# Antibody Fv against a DUF4367 domain-containing protein: a mutation-by-mutation walkthrough

The target is a DUF4367 domain-containing protein from Bacillota, and the binder is an antibody Fv.

Target: MGTYVEKPSLKVDWEQYADHATNDSMVKRGINQEMVDSYVANGKALSQGNGKYAFVSRDGVAVVTSNGKLVTTWSSANFDANMLEIVDKLFGKGK

Starting design, heavy chain then light chain: VH: QVQLQESGPGLVKPSETLSLTCTVSGGSINDITYVWTWIRQSPGKGLEWIGHILSSGKTHYNPSLKSRLTISIDTSKTQFSLKLSSVTAADTAIYYCVREGILETELIWGQGTMVTVSS VL: DIQMTQSPSSLSASVGDRVTITCQASQDVNDRLNWYQQKPGKAPKLLIYDADKLQTGVPSRFSGSGSGTDFTFTISSLQPEDIATYFCQHHKTRPFAFGGGTKVEIK

Here is the predicted structure of the unmutated complex.
């Protein structure tokens, strides 16, 4: 599974998956659907395998299945130390 | 299926260097979305995060051990290792290697290996 | 560095009892707190991640709650196979400290 992939044409299917368990994490993390859609639209894509893609930007991350289910999301305000390593690798520190 | 296995001497003399290797099978260690971690467990300190290494070779160490600690990675052998210098009885512990997923919480633990520091 | 204070250090309860364990972080860790179960001779097993999320394959009697500095782990109905030591760990900033553990026994 490669780290970088050509960005898939993929969007979260909020209508089908809006009530899944990740919604509670979004509320606690201060993340709304518009923010997640921005991460998917603007982020660099990493293949996670098993039909999942991570969309990573300096502003946040969304992990989405190929059928549009949001697996997890983080904004930059709630990145942990390990997530910052990925962001730094992809975008460089402070650039 | 990815598996991790610790190996190394079970007995180390005080003031010497503890050296352990984690062999990764069923997968590679080149993926930037994982960190390769050492954790130890002792009766005196419980579970303690030692440090980790990324596929790039970048390391982060527990400040309590940093001056004595080296973690390294050998991607060609699919291994990562731990060296802890100047050991004392306080370093007696079970040492675990762990693969940690960054983007999704996923942990694969080795079985653990007991290291006793004794003369 | 962020310290984790876990309580109690041990407890004894009957099968079917509700068991509650707490962890307190010395600084805000958001929801970056995991709960582990460890049986003798085994590596820790992740049960709850990011405060309240149940790991795949873990029975629903296990749950977690909290954010910031105060966290709770609950076994809603203790079973004989739940005899173990339980640990919390934060992963907000390095080093990723563990709580001291809670040994759970059956009366």

Structures and outcomes alike are computed with a structure prediction model, and no experiment has confirmed any of them. Residues are numbered sequentially along each chain.

## Heavy-chain CDR1, facing the strand at Gln48

The first mutation is heavy-chain Thr33→Arg. Thr33 sits in CDR-H1, where its small side chain rests against the target's Ile86. With Arg in its place, affinity is predicted to increase relative to the starting design, so Arg33 joins the working design. The new side chain hydrogen-bonds to the target's Thr3 and to the backbone of Ser47 and Gln48, and it also lies against Thr3 and Gln48. Light-chain Lys92 picks up a hydrogen bond to the backbone of the target's Phe79. Probably the long, polar Arg simply reaches partners that Thr can't.

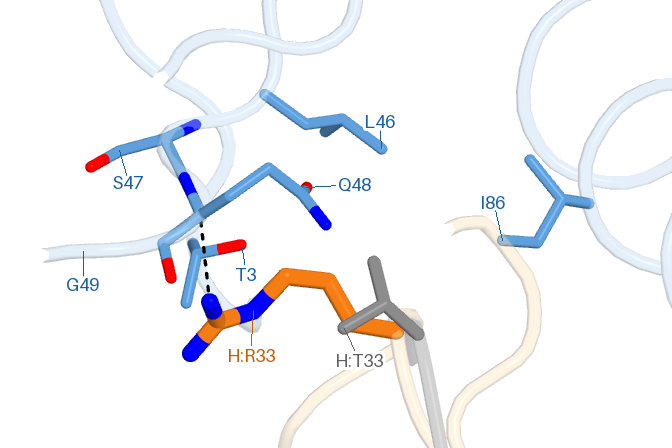
Close-up of heavy-chain Thr33→Arg, with the old side chain in gray, the new one in orange and target residues, including Thr3, Ser47, Gln48 and Ile86, in blue. In every panel, a dashed line is a polar contact in that particular model; the text counts only contacts that most of the models share.

## Light-chain CDR1, beside Asn78 and Asp80

Next is light-chain Asn30→Arg. Asn30, in CDR-L1, only grazes the target's Ala77 and Asn78. The way I see it, this mutation is a heavy predicted loss for binding, and Asn30 stays. On paper Arg30 looks busy: it hydrogen-bonds to the backbone of the target's Ala77 and Phe79 and rests on Asn78. But light-chain Arg32 loses its packing against the target's Asp80, and Lys92 loses its bond to Phe79. My guess is that a second bulky, positive side chain disturbs the neighbours that were already working there.

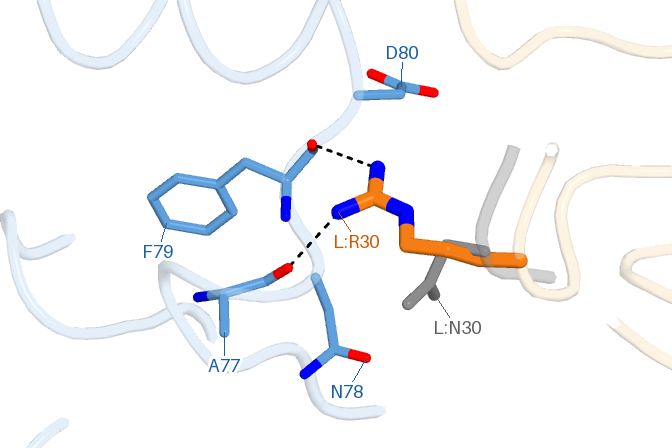
Close-up of light-chain Asn30→Arg, with the target's Ala77, Asn78, Phe79 and Asp80.

Two positions along is light-chain Arg32→Gln. Arg32 lies against the target's Trp74 and Asp80 and hydrogen-bonds to the backbone of Asn78, though it also sits near the like-charged Arg29. Predicted outcome: a large loss of affinity, so Arg32 is kept. Gln32 holds on to the Asn78 bond but no longer packs against Trp74 or Asp80, and Lys92 again loses its bond to Phe79. Gln is shorter and uncharged, which likely makes it a poorer partner for the acidic Asp80.

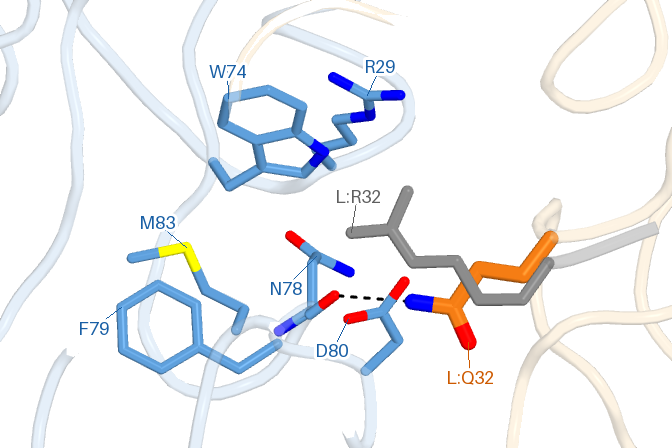
Close-up of light-chain Arg32→Gln, with target residues including Arg29, Trp74, Asn78 and Asp80.

## Light-chain CDR3 and heavy-chain CDR3

Light-chain Phe96→His moves us to CDR-L3, where Phe96 nestles against the target's Ala81 and Asn82. The His96 variant binds the target far worse, probably, going by the prediction, and Phe96 remains. His96 makes no lasting contact with the target, and heavy-chain Arg33 loses its grip on Gln48 as well. A likely factor is that His is more polar than Phe and so less at home against Ala81.

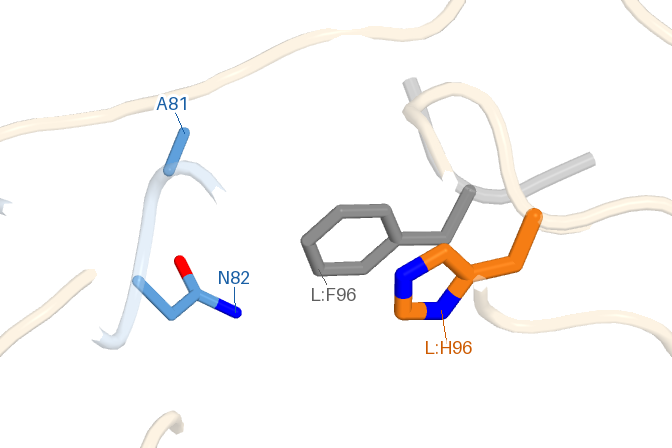
Close-up of light-chain Phe96→His, with the target's Ala81 and Asn82.

Now heavy-chain Glu106→Gln, in CDR-H3. Glu106 has no lasting contact with the target. With Gln there, predicted affinity is about matched to the working design, which carries on with Glu106. Gln106 doesn't touch the target either. Removing a negative charge seems to matter little at a spot this detached from the interface.

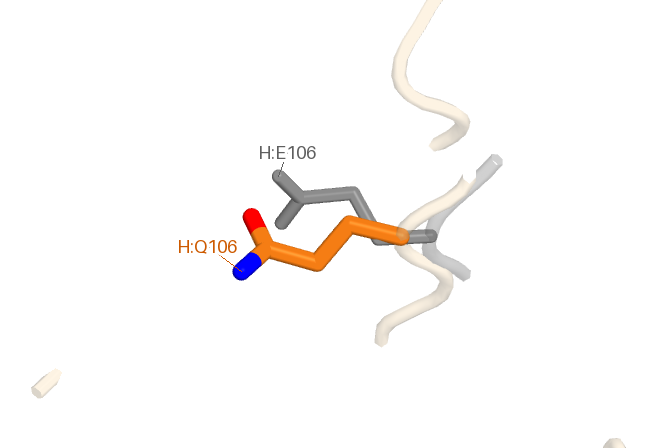
Close-up of heavy-chain Glu106→Gln, with no target residue close enough to be drawn.

Back at the Ala81 contact, light-chain Phe96→Tyr keeps the aromatic ring and adds a hydroxyl. Phe96 still starts out packed against the target's Ala81 and Asn82. The way I see it, this is a predicted loss for binding, plain but not as severe as with His, and Phe96 stays again. Tyr96 has only marginal contact with the target's Asp80 and Asn82, and heavy-chain His60 drops its hydrogen bond to Glu85. The added polar group may be what this nonpolar contact tolerates badly.

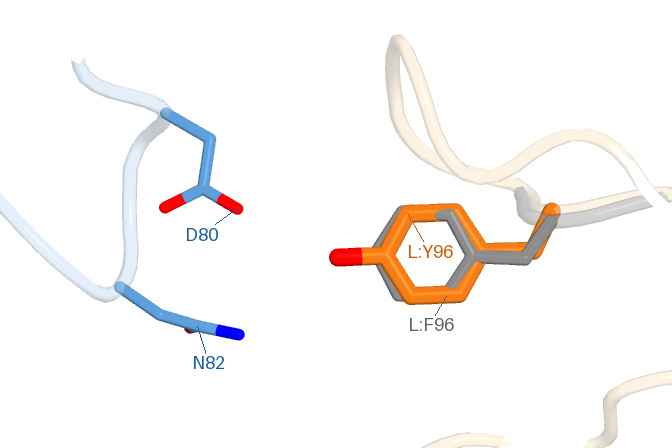
Close-up of light-chain Phe96→Tyr, with the old binder laid onto the new pose and the target's Asp80 and Asn82 drawn.

## Heavy-chain CDR2 at Glu85, and CDR1 again

Heavy-chain His60→Tyr is in CDR-H2, where His60 hydrogen-bonds to the target's Glu85. Predicted outcome: loss of affinity, so the working design keeps His60. The contacts don't explain this one, because Tyr60 keeps the bond to Glu85 and even packs against it. One possibility is that His can carry a positive charge opposite Glu85, while Tyr is normally neutral.

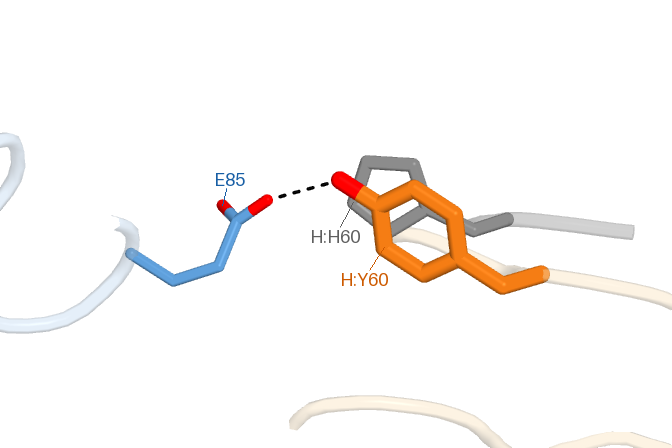
Close-up of heavy-chain His60→Tyr, with the target's Glu85.

Heavy-chain Arg33→Ile revisits the first position. Arg33 bonds to the target's Thr3 and to the backbone of Ser47 and Gln48. The Ile33 variant binds the target worse, probably, according to the prediction, and Arg33 stays. Ile33 rests on the target's Leu46 and Gln48, but it can't make side-chain hydrogen bonds, and the loss of those is the likely cost.

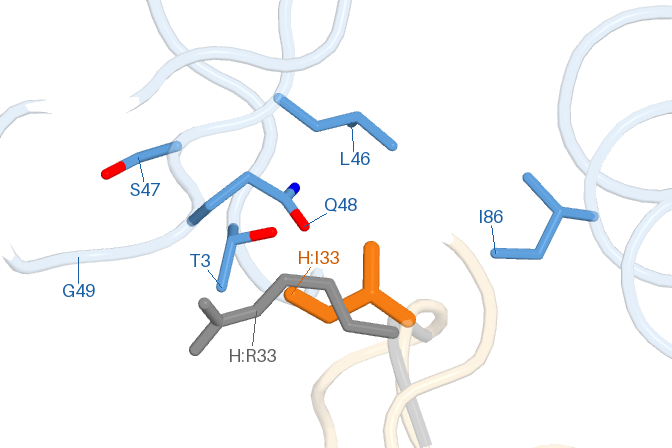
Close-up of heavy-chain Arg33→Ile, with target residues including Thr3, Leu46, Ser47 and Gln48.

## Light-chain loops around Asp80

Light-chain His91→Ser is in CDR-L3, where His91 hydrogen-bonds to the target's Asp80. With Ser, affinity is predicted to fall a long way relative to the working design, which keeps His91. Ser91 hardly meets Asp80 at all, and heavy-chain Val35 also loses its contact with the target's Asn82. Ser is probably too small to stand in for His here.

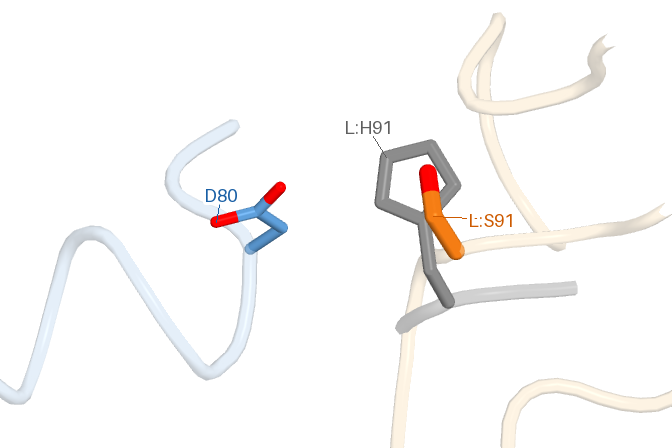
Close-up of light-chain His91→Ser, with the target's Asp80.

Light-chain Arg32→Phe tries an aromatic side chain where Arg32 packs against the target's Trp74 and Asp80 and bonds to the backbone of Asn78. The way I see it, this is another large predicted loss for binding, and Arg32 stays. Phe32 leans on the target's Arg29 and Asn78, without the Asn78 backbone bond or the contact with Asp80. A nonpolar ring likely can't replace Arg beside an acidic residue.

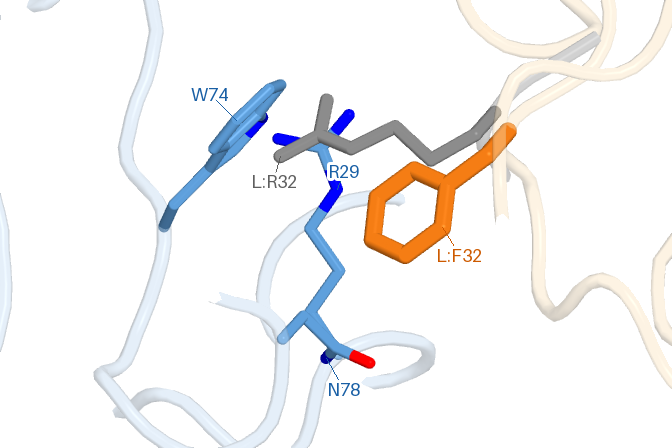
Close-up of light-chain Arg32→Phe, with the old binder laid onto the new pose and the target's Arg29, Trp74 and Asn78 drawn.

Light-chain Arg32→His is at the same position, with the same Arg32 contacts at stake. Predicted outcome: no real change in affinity, so the working design goes on with Arg32. His32 keeps both the bond to the Asn78 backbone and the packing against Asp80, even though Lys92 loses its bond to Phe79. His is polar and can take on positive charge, which may be why it copes next to Asp80 where Gln and Phe don't.

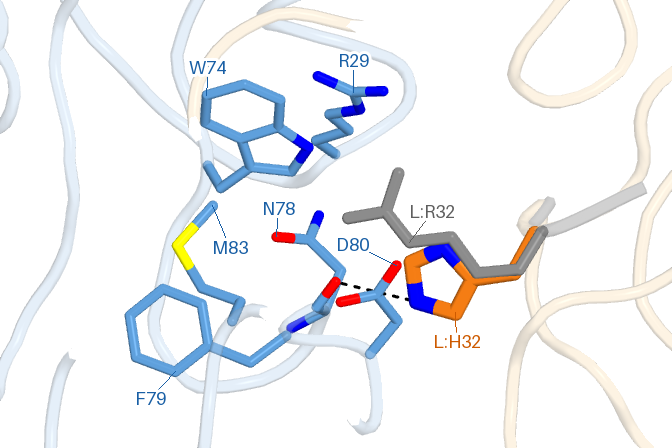
Close-up of light-chain Arg32→His, with target residues including Arg29, Trp74, Asn78 and Asp80.

## Heavy-chain Val35 and light-chain Lys92

Heavy-chain Val35→Trp puts a much larger side chain in CDR-H1, where Val35 packs against the target's Asn82. The Trp35 variant binds the target far worse, probably, by prediction, and Val35 stays. The model can't settle on a trustworthy placement for this complex, so there are no new contacts to interpret. Sheer size is the obvious suspect.

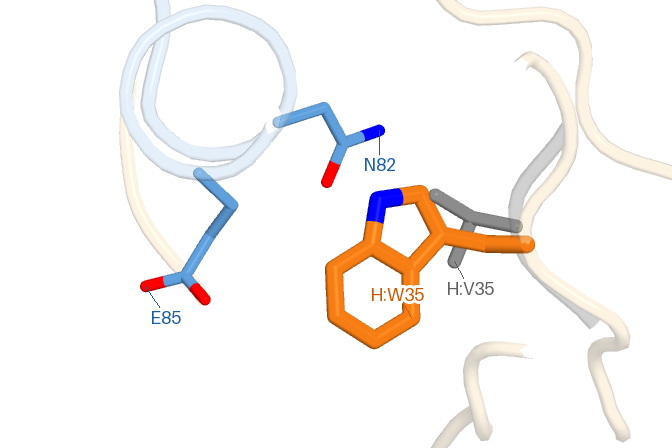
Close-up of heavy-chain Val35→Trp, with the target's Asn82 and Glu85.

Light-chain Lys92→Asn is in CDR-L3. Lys92 bonds through its side chain to the backbone of the target's Phe79, and its own backbone pairs with that of Ala81. With Asn, affinity is predicted to drop sharply relative to the working design, so Lys92 is retained. Asn92 just brushes Asp80, both Lys92 bonds are gone, and so are the His91 bond to Asp80 and the light-chain Arg94 salt bridge to Glu85. The shorter, neutral side chain probably can't hold this part of the loop in place.

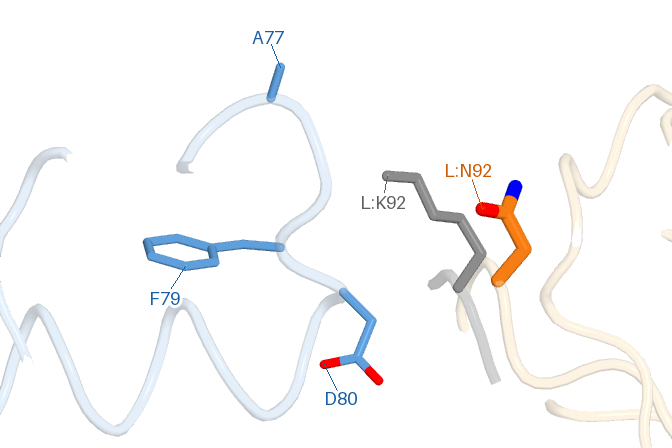
Close-up of light-chain Lys92→Asn, with the target's Ala77, Phe79 and Asp80.

## Heavy-chain CDR2 at Asn82, and the Met1 end of CDR1

Heavy-chain His52→Gln is in CDR-H2, where His52 has just a glancing contact with the target's Asn82. The way I see it, this is a predicted gain for binding, and Gln52 enters the working design alongside Arg33. Gln52 hydrogen-bonds to Asn82, and heavy-chain Glu100 gains a bond to the same residue, while Val35 gives up its packing there. Gln's amide is a natural match for the amide of Asn, which likely helps.

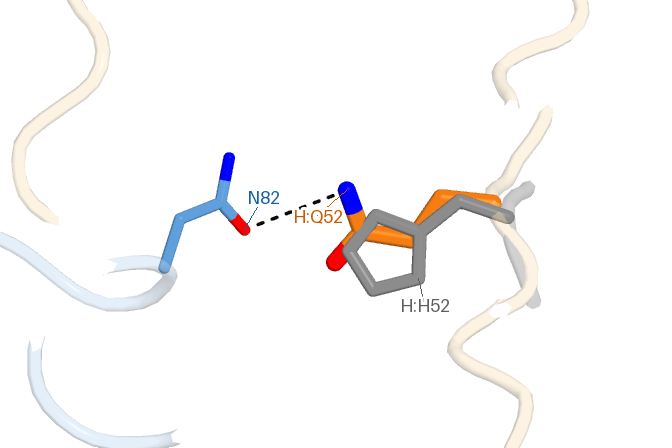
Close-up of heavy-chain His52→Gln, with the target's Asn82.

Heavy-chain Asn30→Ser is in CDR-H1, where Asn30 packs against the target's Met1 and pairs with it backbone to backbone. Predicted outcome: no clear change in affinity, and the working design keeps Asn30. Ser30 has no lasting contact with the target, though heavy-chain Ile32 now reaches Thr3. The Met1 contact is apparently worth little by itself.

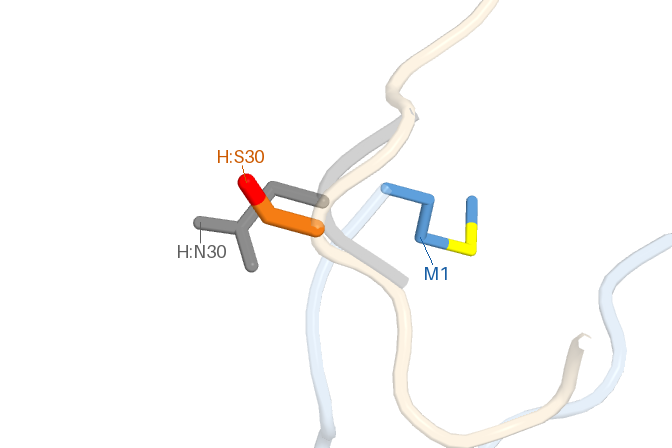
Close-up of heavy-chain Asn30→Ser, with the target's Met1.

Heavy-chain Asp31→Phe is right next door, where Asp31 makes only slight contact with the target's Met1 and Gly2. The Phe31 variant binds the target far worse, probably, again by prediction, so Asp31 stays. Phe31 packs against Gly2, but the whole pose shifts, and Arg33 loses Gln48 while Glu100 loses Asn82. A large nonpolar side chain may gain too little at this edge to pay for that.

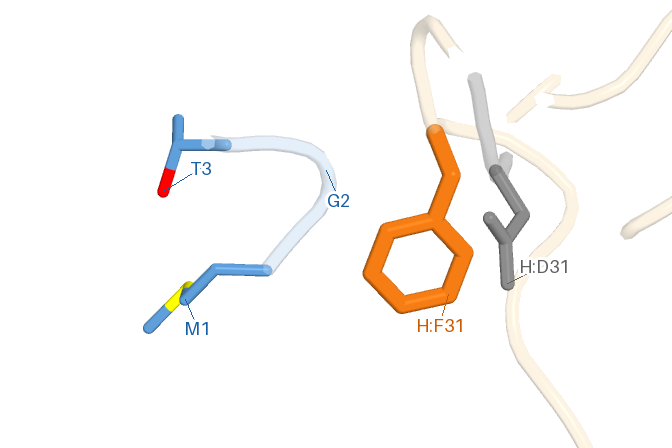
Close-up of heavy-chain Asp31→Phe, with the target's Met1, Gly2 and Thr3.

The overall best is therefore the starting design with heavy-chain Thr33→Arg + His52→Gln. It is predicted to bind far better than the start, with moderate confidence in the modelled interface.

Final design, heavy chain then light chain: VH: QVQLQESGPGLVKPSETLSLTCTVSGGSINDIRYVWTWIRQSPGKGLEWIGQILSSGKTHYNPSLKSRLTISIDTSKTQFSLKLSSVTAADTAIYYCVREGILETELIWGQGTMVTVSS VL: DIQMTQSPSSLSASVGDRVTITCQASQDVNDRLNWYQQKPGKAPKLLIYDADKLQTGVPSRFSGSGSGTDFTFTISSLQPEDIATYFCQHHKTRPFAFGGGTKVEIK

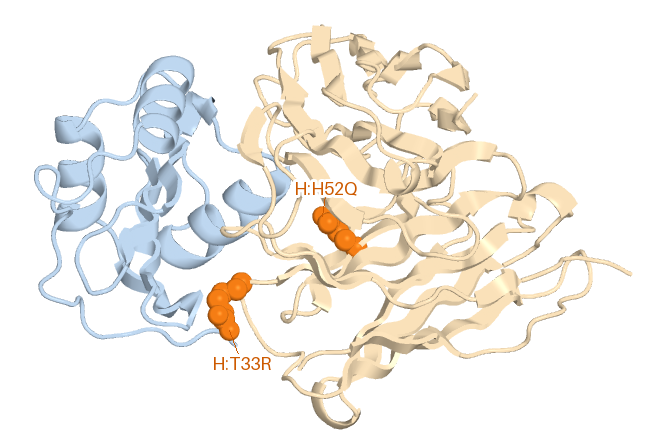
The whole final complex, with the target in pale blue, the binder in pale orange and the side chains that differ from the start as orange spheres.

## What this target wants from a binder

The predictions favor a polar, well-matched surface around a small nonpolar core. At heavy-chain 33, they favor a long side chain that can hydrogen-bond near the target's Gln48: Arg beats both Thr and Ile. At heavy-chain 52, Gln suits the target's Asn82 better than His does.

On the light chain, position 32 wants a side chain that can be positively charged beside Asp80. Arg and His come out about level, while Gln and Phe fall far behind. His91 and Lys92 look hard to replace with smaller residues, though each swap also disturbs other contacts, so the blame is shared. Position 96 wants plain Phe against Ala81, since both more polar rings lose.

At heavy-chain 60, His is favored over Tyr near Glu85, for reasons the contacts leave open. Other modelled charge pairs are untested here but worth preserving: light-chain Asp31 and Asp50 with the target's Arg29, light-chain Asp52 with Lys28, heavy-chain Lys58 with Glu85, and heavy-chain Glu104 with Lys52.

Avoid bulk at heavy-chain 31 and 35 and at light-chain 30, where adding it is predicted to cost a lot, even when the new side chain finds contacts of its own. Heavy-chain 30 and 106 look tolerant of the single swap tried at each, so they are poor places to look for large gains.